Substitutions in a nanobody against a bacterial 1,4-alpha-glucan branching enzyme

The starting design is a 119-residue nanobody: QVQLVESGGGLVQPGGSLRLSCAASGSISSFLSIGWYRQAPGEQRESVASMYSRGSTSYADSVKGRFTISRDNAKNTVALQMNSLKPEDTAVYYCHAILGYYDELDDYWGQGTQVTVSS

Its target is a bacterial 1,4-alpha-glucan branching enzyme, possibly a single domain of it: MAQANKITDHDRIRRWAEERGGRPARVRDTAGRGGGGVLRFDFQEKDEALEEIPWDEFFRIFDENKLALLEQDETASGKTSRFSKFVNR

Predicted complex (target, then binder):
């Protein structure tokens, strides 16, 4: 299967998401928990489980929770991949 | 399925300007991203400027303030206005687009247009 990269650089993460149509988001109703909420990328037009947040808030939560993004650039077939997950640094 | 055709390259003196254009065969409103990469001989291809489906843009640090990406929906084109050109901007410039709906996305590349900045 294709290689995944573990990254923490904000500009690299933002570009990875935006060029794939992803928006910075949080799982709805998780903002009141310690850590500021559960981060996701929203790749769909309307996902009612997610609320879009500004990139500056997204990265504040990301850094405060010591997260990294495990992202795949290409699938095994050579197409551009949308697979990622947030992991501990 | 999507064809991208660049135009507007050429030879220009340092400090000059060029405007690149990318014509697309499909509607550019359906692209997740569209933009410009460049590659000089012996170097890796690098992103220059991109426009995303929600209208945000990004630029390489080396071109910020000098290059501007824009689109013309009526002509179905994306343009790169390049001002204050320097010899280090010499490269083949490629139009690049990403589109798709699910977990796997398709990339499309133009054939490239040469930009040479030389006295």
């Amino acid at each position: 299967m294709a290689q995944a990269n573990k990254i923490t650089d904000h500009d690299r993460i933002r570009r990875w998401a935006e060029e794939r149509g992803g928006r910075p988001a949080r799982v709805r109703d998780t903002a009141g928990r310690g850590g500021g909420g559960v981060l996701r990328f929203d790749f769909q037009e309307k996902d009612e489980a997610l609320e879009e947040i500004p990139w500056d808030e997204f990265f504040r939560i990301f850094d405060e929770n010591k997260l990294a993004l495990l992202e795949q650039d290409e699938t095994a077939s050579g197409k551009t991949s949308r697979f990622s997950k947030f992991v501990n640094r | 399925q999507v064809q991208l055709v660049e135009s507007g390259g050429g030879l220009v003196q340092p400090g000059g300007s060029l405007r690149l254009s990318c014509a697309a065969s499909g509607s550019i409103s359906s692209f997740l991203s569209i933009g410009w990469y460049r590659q000089a001989p012996g170097e890796q291809r690098e992103s220059v400027a991109s426009m995303y489906s929600r209208g945000s843009t990004s630029y390489a640090d080396s071109v910020k303030g000098r290059f501007t990406i824009s689109r013309d929906n009526a002509k179905n084109t994306v343009a790169l206005q390049m001002n204050s050109l320097k010899p280090e901007d010499t490269a083949v410039y490629y139009c690049h687009a990403i589109l798709g709906y699910y977990d796997e996305l398709d990339d499309y590349w133009g054939q490239g247009t040469q930009v040479t900045v030389s006295s």

The binder's CDR1 and CDR2 loops sit against target Glu18 to Arg23, where a helix ends. CDR3 follows the target loop from Thr75 to Arg82, pairing backbone with backbone. Numbering is sequential along each chain.

All structures, and all verdicts on binding, are computed rather than measured. Each variant is built on the best design so far, the incumbent, and compared with it.

1. True or false: S58Y with Y102H would cost predicted binding. False; predicted binding rises, and both substitutions are kept. Binder Ser58 had no stable contact, whereas Tyr58 lies against target Arg15. Binder His102 preserves the backbone hydrogen bond to target Arg82. The new aromatic packing plausibly helps, though neither substitution is tested alone.

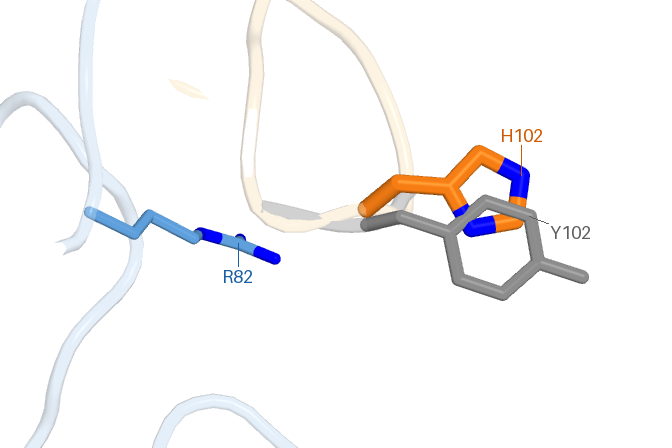
Y102H beside target Arg82, with the old side chain gray, the new one orange and the target blue. The close-ups each come from a single predicted structure, whose polar contacts are dashed; some don't hold up in repeat predictions, and the text doesn't count them.

2. Do Y101K and D103E bring a gain in affinity? Yes, predicted affinity improves, and this variant becomes the incumbent. Binder position 101 still only grazes target Arg82, and 103 keeps its backbone pairing with that residue. Binder Glu104 loses hydrogen bonds to target Thr75 and Ser77. These contacts do not explain the gain.

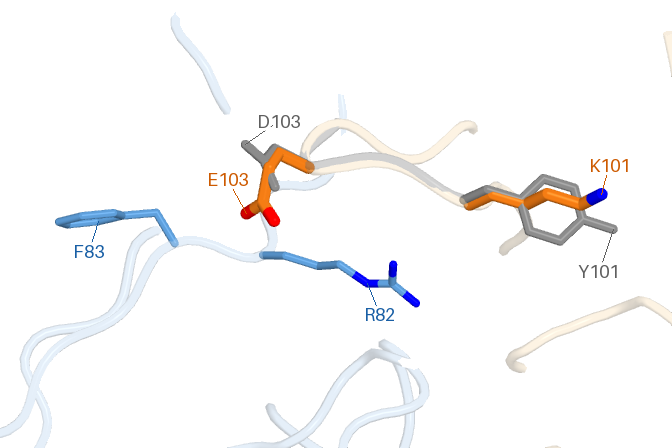
D103E and Y101K with target Arg82 and Phe83.

3. True or false: Y52P with R54G changes binding very little. False; modelled binding improves, and both carry forward. Binder Pro52 rests on target Glu18 and Glu19 as the tyrosine did. Gly54 gives up contact with target Arg23, but removing a positive charge there may relieve repulsion. Binder Ser50, Tyr58 and Asp107 gain hydrogen bonds to target Glu19, Glu18 and the Thr80 backbone, respectively.

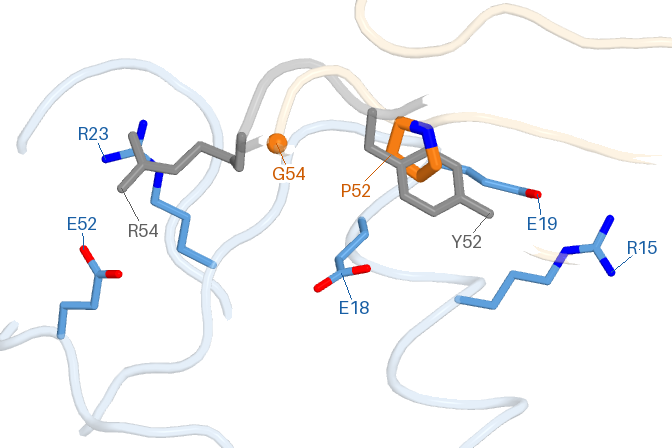
Y52P and R54G with target Arg15, Glu18, Glu19, Arg23 and Glu52.

4. K101W with E104R would impair recognition of the target. True? True, predicted recognition suffers greatly, and the incumbent stays. Binder Trp101 loses the light touch on target Arg82, and Arg104 leaves target Thr75 and Lys79. The pose shifts, breaking backbone bonds to target Thr80 and Arg82 and binder Asp106's salt bridge with Lys79. Reversing a charge beside that lysine is a plausible cause.

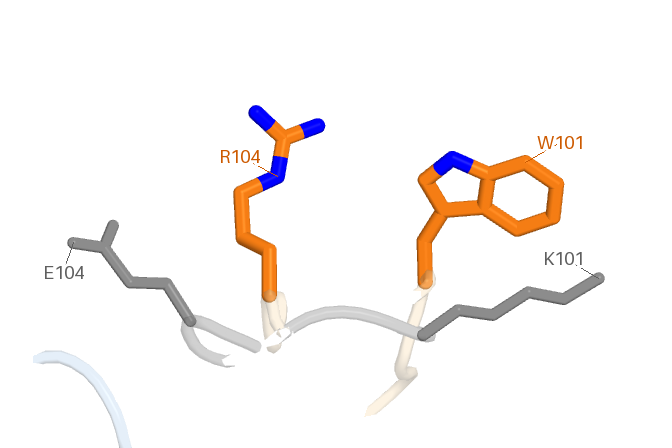
E104R and K101W, with the incumbent laid onto the variant's pose.

5. True or false: L32A with S33Y would cost some binding. True, much of the predicted binding is lost. Binder Leu32 and Ser33 lay against target Arg20 and Glu19, respectively, but the variant cannot be placed reliably. Alanine may offer too little surface, or tyrosine too much bulk.

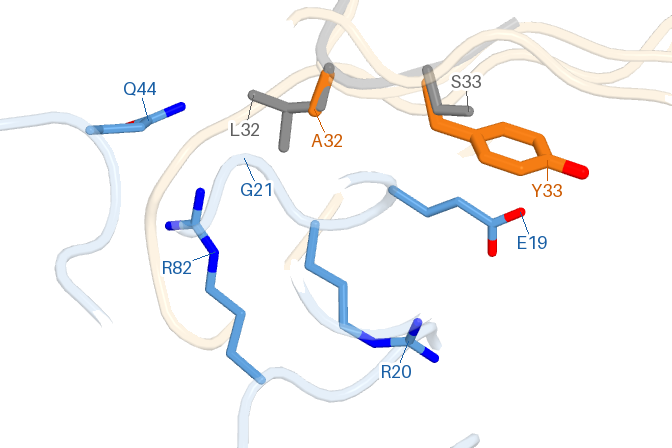
L32A and S33Y, laid onto the incumbent's pose, near target Glu19, Arg20 and Gln44.

6. Are S56H and K101Q a gain-of-affinity pair? No, they reduce computed affinity. Binder Ser56's hydrogen bond to target Glu18 gives way to a backbone bond from His56, which also meets target Arg14. Binder Gln101 still skims target Arg82, and binder Glu104 regains its bond to target Ser77. Losing the small hydroxyl side chain may outweigh these additions.

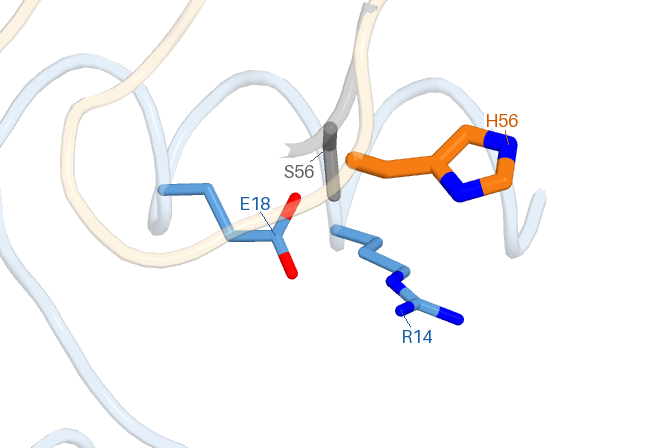
S56H with target Arg14 and Glu18.

7. True or false: compared with the incumbent, L99K with H102Y changes binding very little. True, predicted binding is about the same, and neither is kept. Binder position 99 has no lasting contact either way. Binder Tyr102 makes a backbone hydrogen bond to target Arg82, which histidine only brushed, and binder Glu104 bonds to target Ser77, without evident benefit.

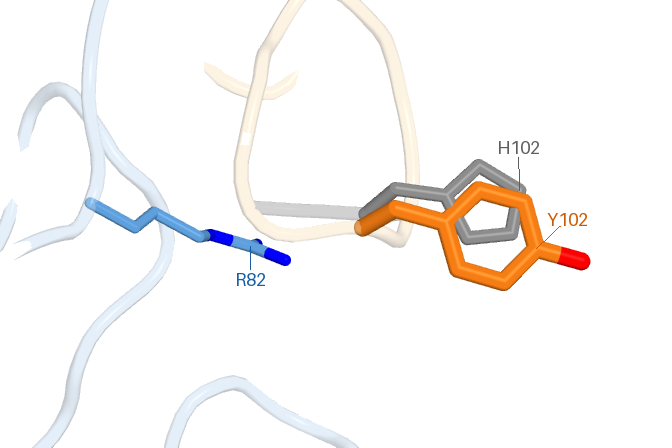
H102Y with target Arg82.

8. L32I with D107N would impair recognition. True? Not true; modelled recognition stays steady, and the incumbent remains. Binder Ile32 meets target Arg20 as leucine did. Binder Asn107 retains a hydrogen bond to target Thr80 while switching its backbone partner from Thr80 to Gly78, suggesting that 107 needs no charge.

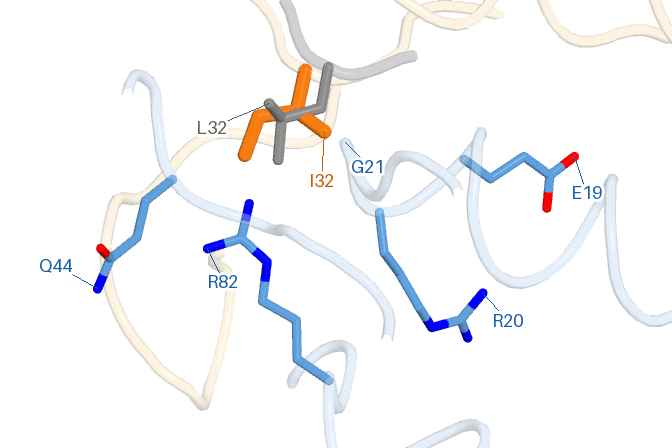
L32I near target Glu19, Arg20, Gly21, Gln44 and Arg82.

9. True or false: S50P with S56D would cost binding. True, predicted binding falls steeply, and no dependable pose emerges. Binder Ser50 and Ser56 had hydrogen-bonded to target Glu19 and Glu18. Proline cannot donate such a bond, and aspartate brings negative charge toward the glutamates, so either could be responsible.

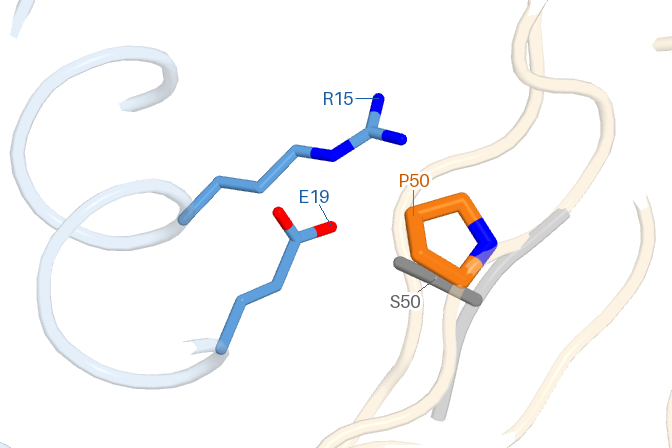
S50P, laid onto the incumbent's pose, with target Arg15 and Glu19.

10. Does L32I with Y58H raise affinity? No, expected affinity drops. Binder Ile32 adds target Gln44 to its Arg20 contact, and binder Ser50 gains packing against target Glu19. Binder His58 keeps tyrosine's contacts with target Arg15 and Glu18. Because L32I was tolerated in variant 8, suspicion falls on the smaller ring at 58, although the contacts show no loss.

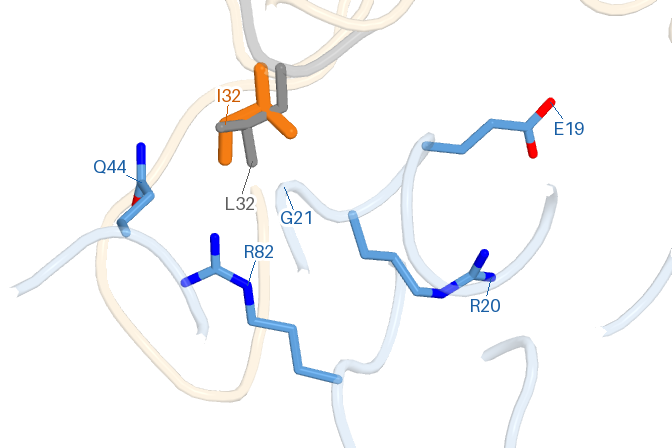
L32I with target Arg20, Gln44 and their neighbors.

11. True or false: P52S with E104K makes little difference. False; computed binding deteriorates sharply, leaving the binder's placement uncertain. Binder Pro52 had rested on target Glu18 and Glu19, and binder Glu104 on target Thr75 and Lys79. Serine may loosen CDR2, while a positive charge at 104 may again repel Lys79.

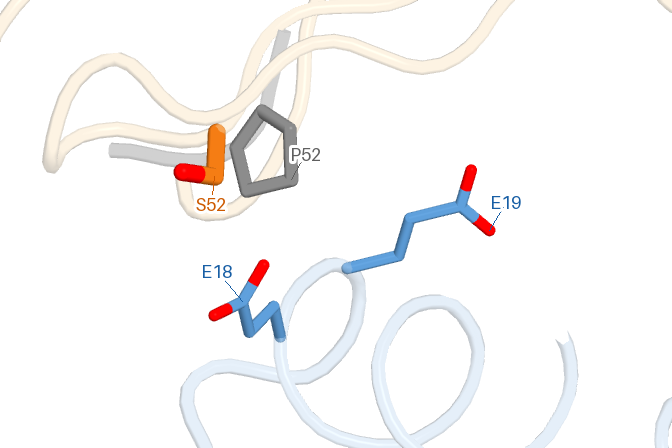
P52S, laid onto the incumbent's pose, with target Glu18 and Glu19.

12. S33K with E104S would impair recognition. True? True, predicted recognition is severely impaired. Binder Lys33 still touches target Glu19 but forms no salt bridge, and binder Ser56 now bonds to target Glu18 through its backbone instead. Binder Ser104 scarcely reaches target Thr75, Lys79 and Thr80. Crowding at 33 and lost packing at 104 are both candidates.

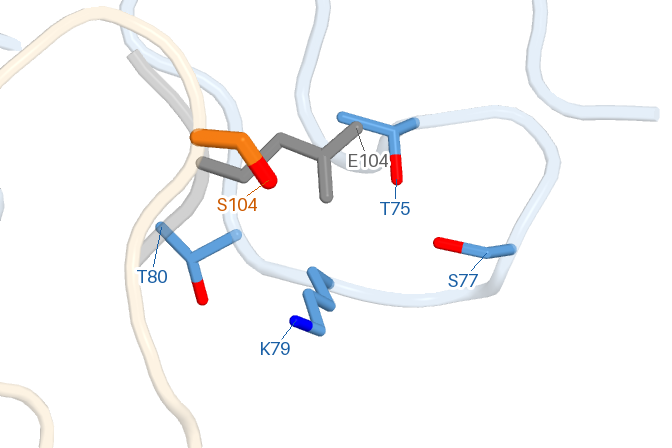
E104S with target Thr75, Ser77, Lys79 and Thr80.

13. True or false: L32H with L105I would sacrifice binding. True, and the predicted loss is large. Binder His32 leaves target Arg20 for Gln44 and a hydrogen bond to the Phe43 backbone. Binder Ile105 retains leucine's contacts with target Arg20, Thr80 and Arg82. The lost packing at 32 may matter, as may isoleucine's branching close to the paired backbone.

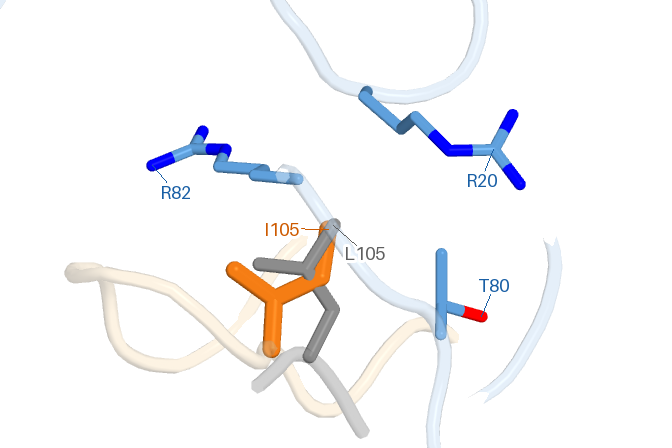
L105I with target Arg20, Thr80 and Arg82.

14. Is Y58F with L105I a gain-of-affinity change? No, it greatly reduces modelled affinity. Binder Phe58 lies against target Arg14, Arg15 and Glu18 but lacks the hydroxyl that bonded to Glu18. Binder Ile105 and Leu32 both lose target Arg20, binder Glu103 loses its backbone bond to target Arg82, and binder Glu104 leaves target Thr75. Two large losses now share L105I, which implicates it without isolating it.

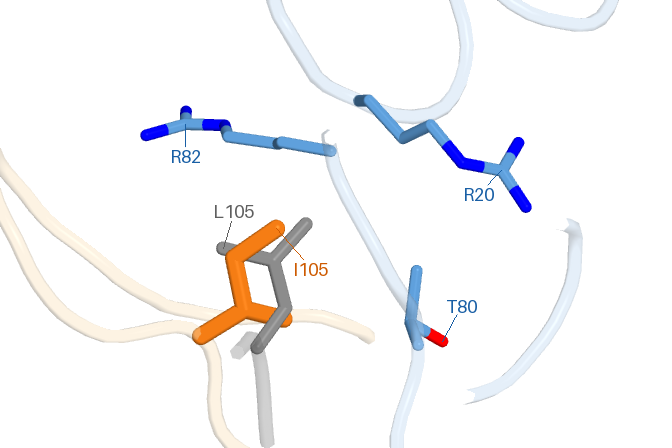
L105I among target Arg20, Thr80 and Arg82.

15. True or false: S33T with D107N hardly alters binding. True, computed binding is about level, and the incumbent stands. Binder Thr33, still small and polar, keeps the contact with target Glu19. Binder Asn107 loses the bond to target Thr80's backbone but holds its side chain, which apparently suffices.

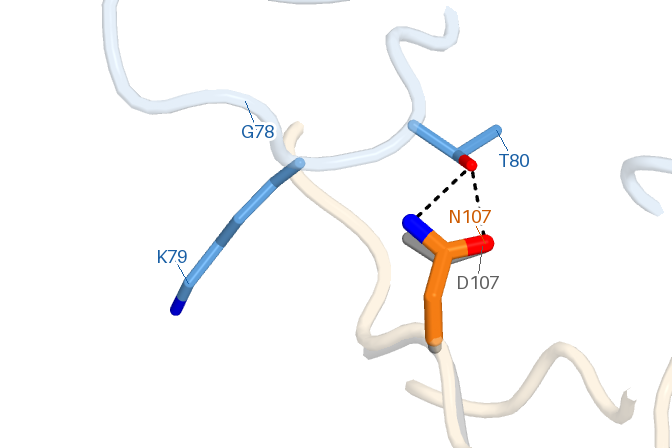
D107N with target Gly78, Lys79 and Thr80.

16. S33L with E103K would impair recognition. True? True, recognition is predicted to weaken. Binder Leu33 still meets target Glu19, and binder Lys103 keeps the backbone pairing with target Arg82. However, binder Leu32 loses target Arg20, and binder Ser56 switches to a backbone bond with target Glu18. That switch also accompanied S33K, suggesting that bulk at 33 displaces its neighbors, though the charge reversal at 103 may contribute.

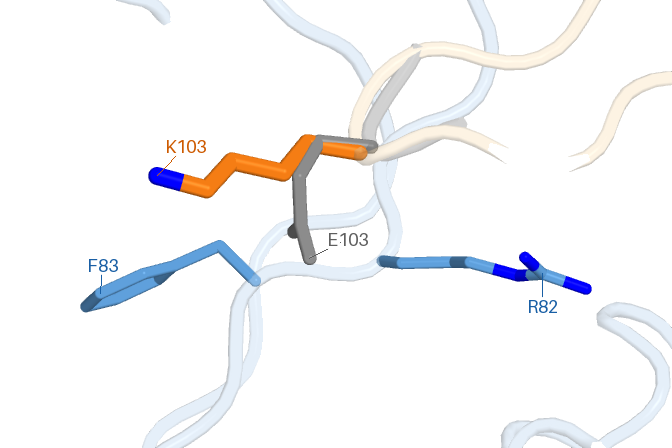
E103K with target Arg82 and Phe83.

17. True or false: L32W with L99K would cost some binding. False; the variant gains predicted binding and becomes the incumbent. Binder Trp32 spreads over target Arg20, Gly21 and Gln44, where leucine reached only Arg20, and binder His102 gains hydrogen bonds to target Glu45. Binder Lys99 makes no steady contact and brought no evident gain in variant 7, so the broad tryptophan ring is the likelier contributor.

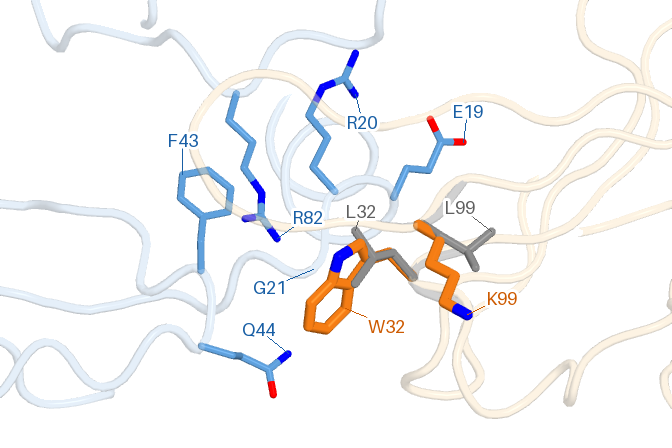
L32W and L99K with target Arg20, Gly21, Gln44 and nearby residues.

Variant 17 is the best design overall, carrying L32W, Y52P, R54G, S58Y, L99K, Y101K, Y102H and D103E. It is predicted to be far better than the start, with a confidently modelled interface.

Its sequence is: QVQLVESGGGLVQPGGSLRLSCAASGSISSFWSIGWYRQAPGEQRESVASMPSGGSTYYADSVKGRFTISRDNAKNTVALQMNSLKPEDTAVYYCHAIKGKHEELDDYWGQGTQVTVSS

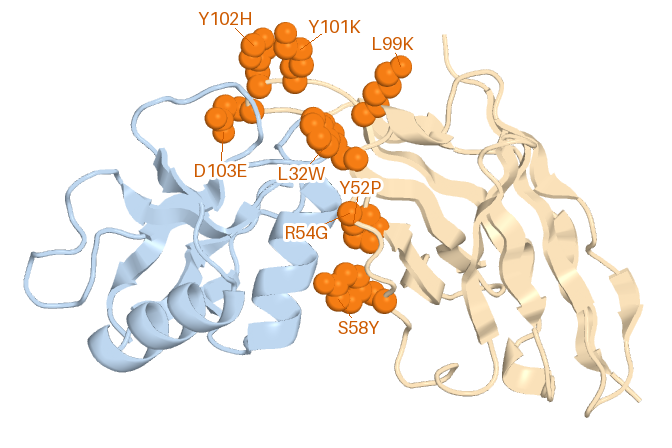
The final complex, with the target pale blue, the binder pale orange and side chains that differ from the start as orange spheres.

The predictions favor a binder that holds both the target's helix and its loop, although paired substitutions make each preference an inference. At the helix, they favor hydroxyl groups for target Glu18 and Glu19, supplied by binder Ser50, Ser56 and Tyr58, with the tyrosine also covering target Arg15. They also favor proline at binder position 52 together with glycine at 54, a small serine or threonine at 33, and tryptophan at 32 over target Arg20.

At the loop, they favor keeping the backbone bonds from binder Glu103 and Leu105 to target Arg82 and Thr80, acidic binder Glu104 and Asp106 beside target Lys79, binder His102 within reach of target Glu45, and aspartate or asparagine at 107 for target Thr80. In the binder, they disfavor bulk at 33, loss of the CDR2 hydroxyls, a positive or shortened side chain at 104, and isoleucine at 105.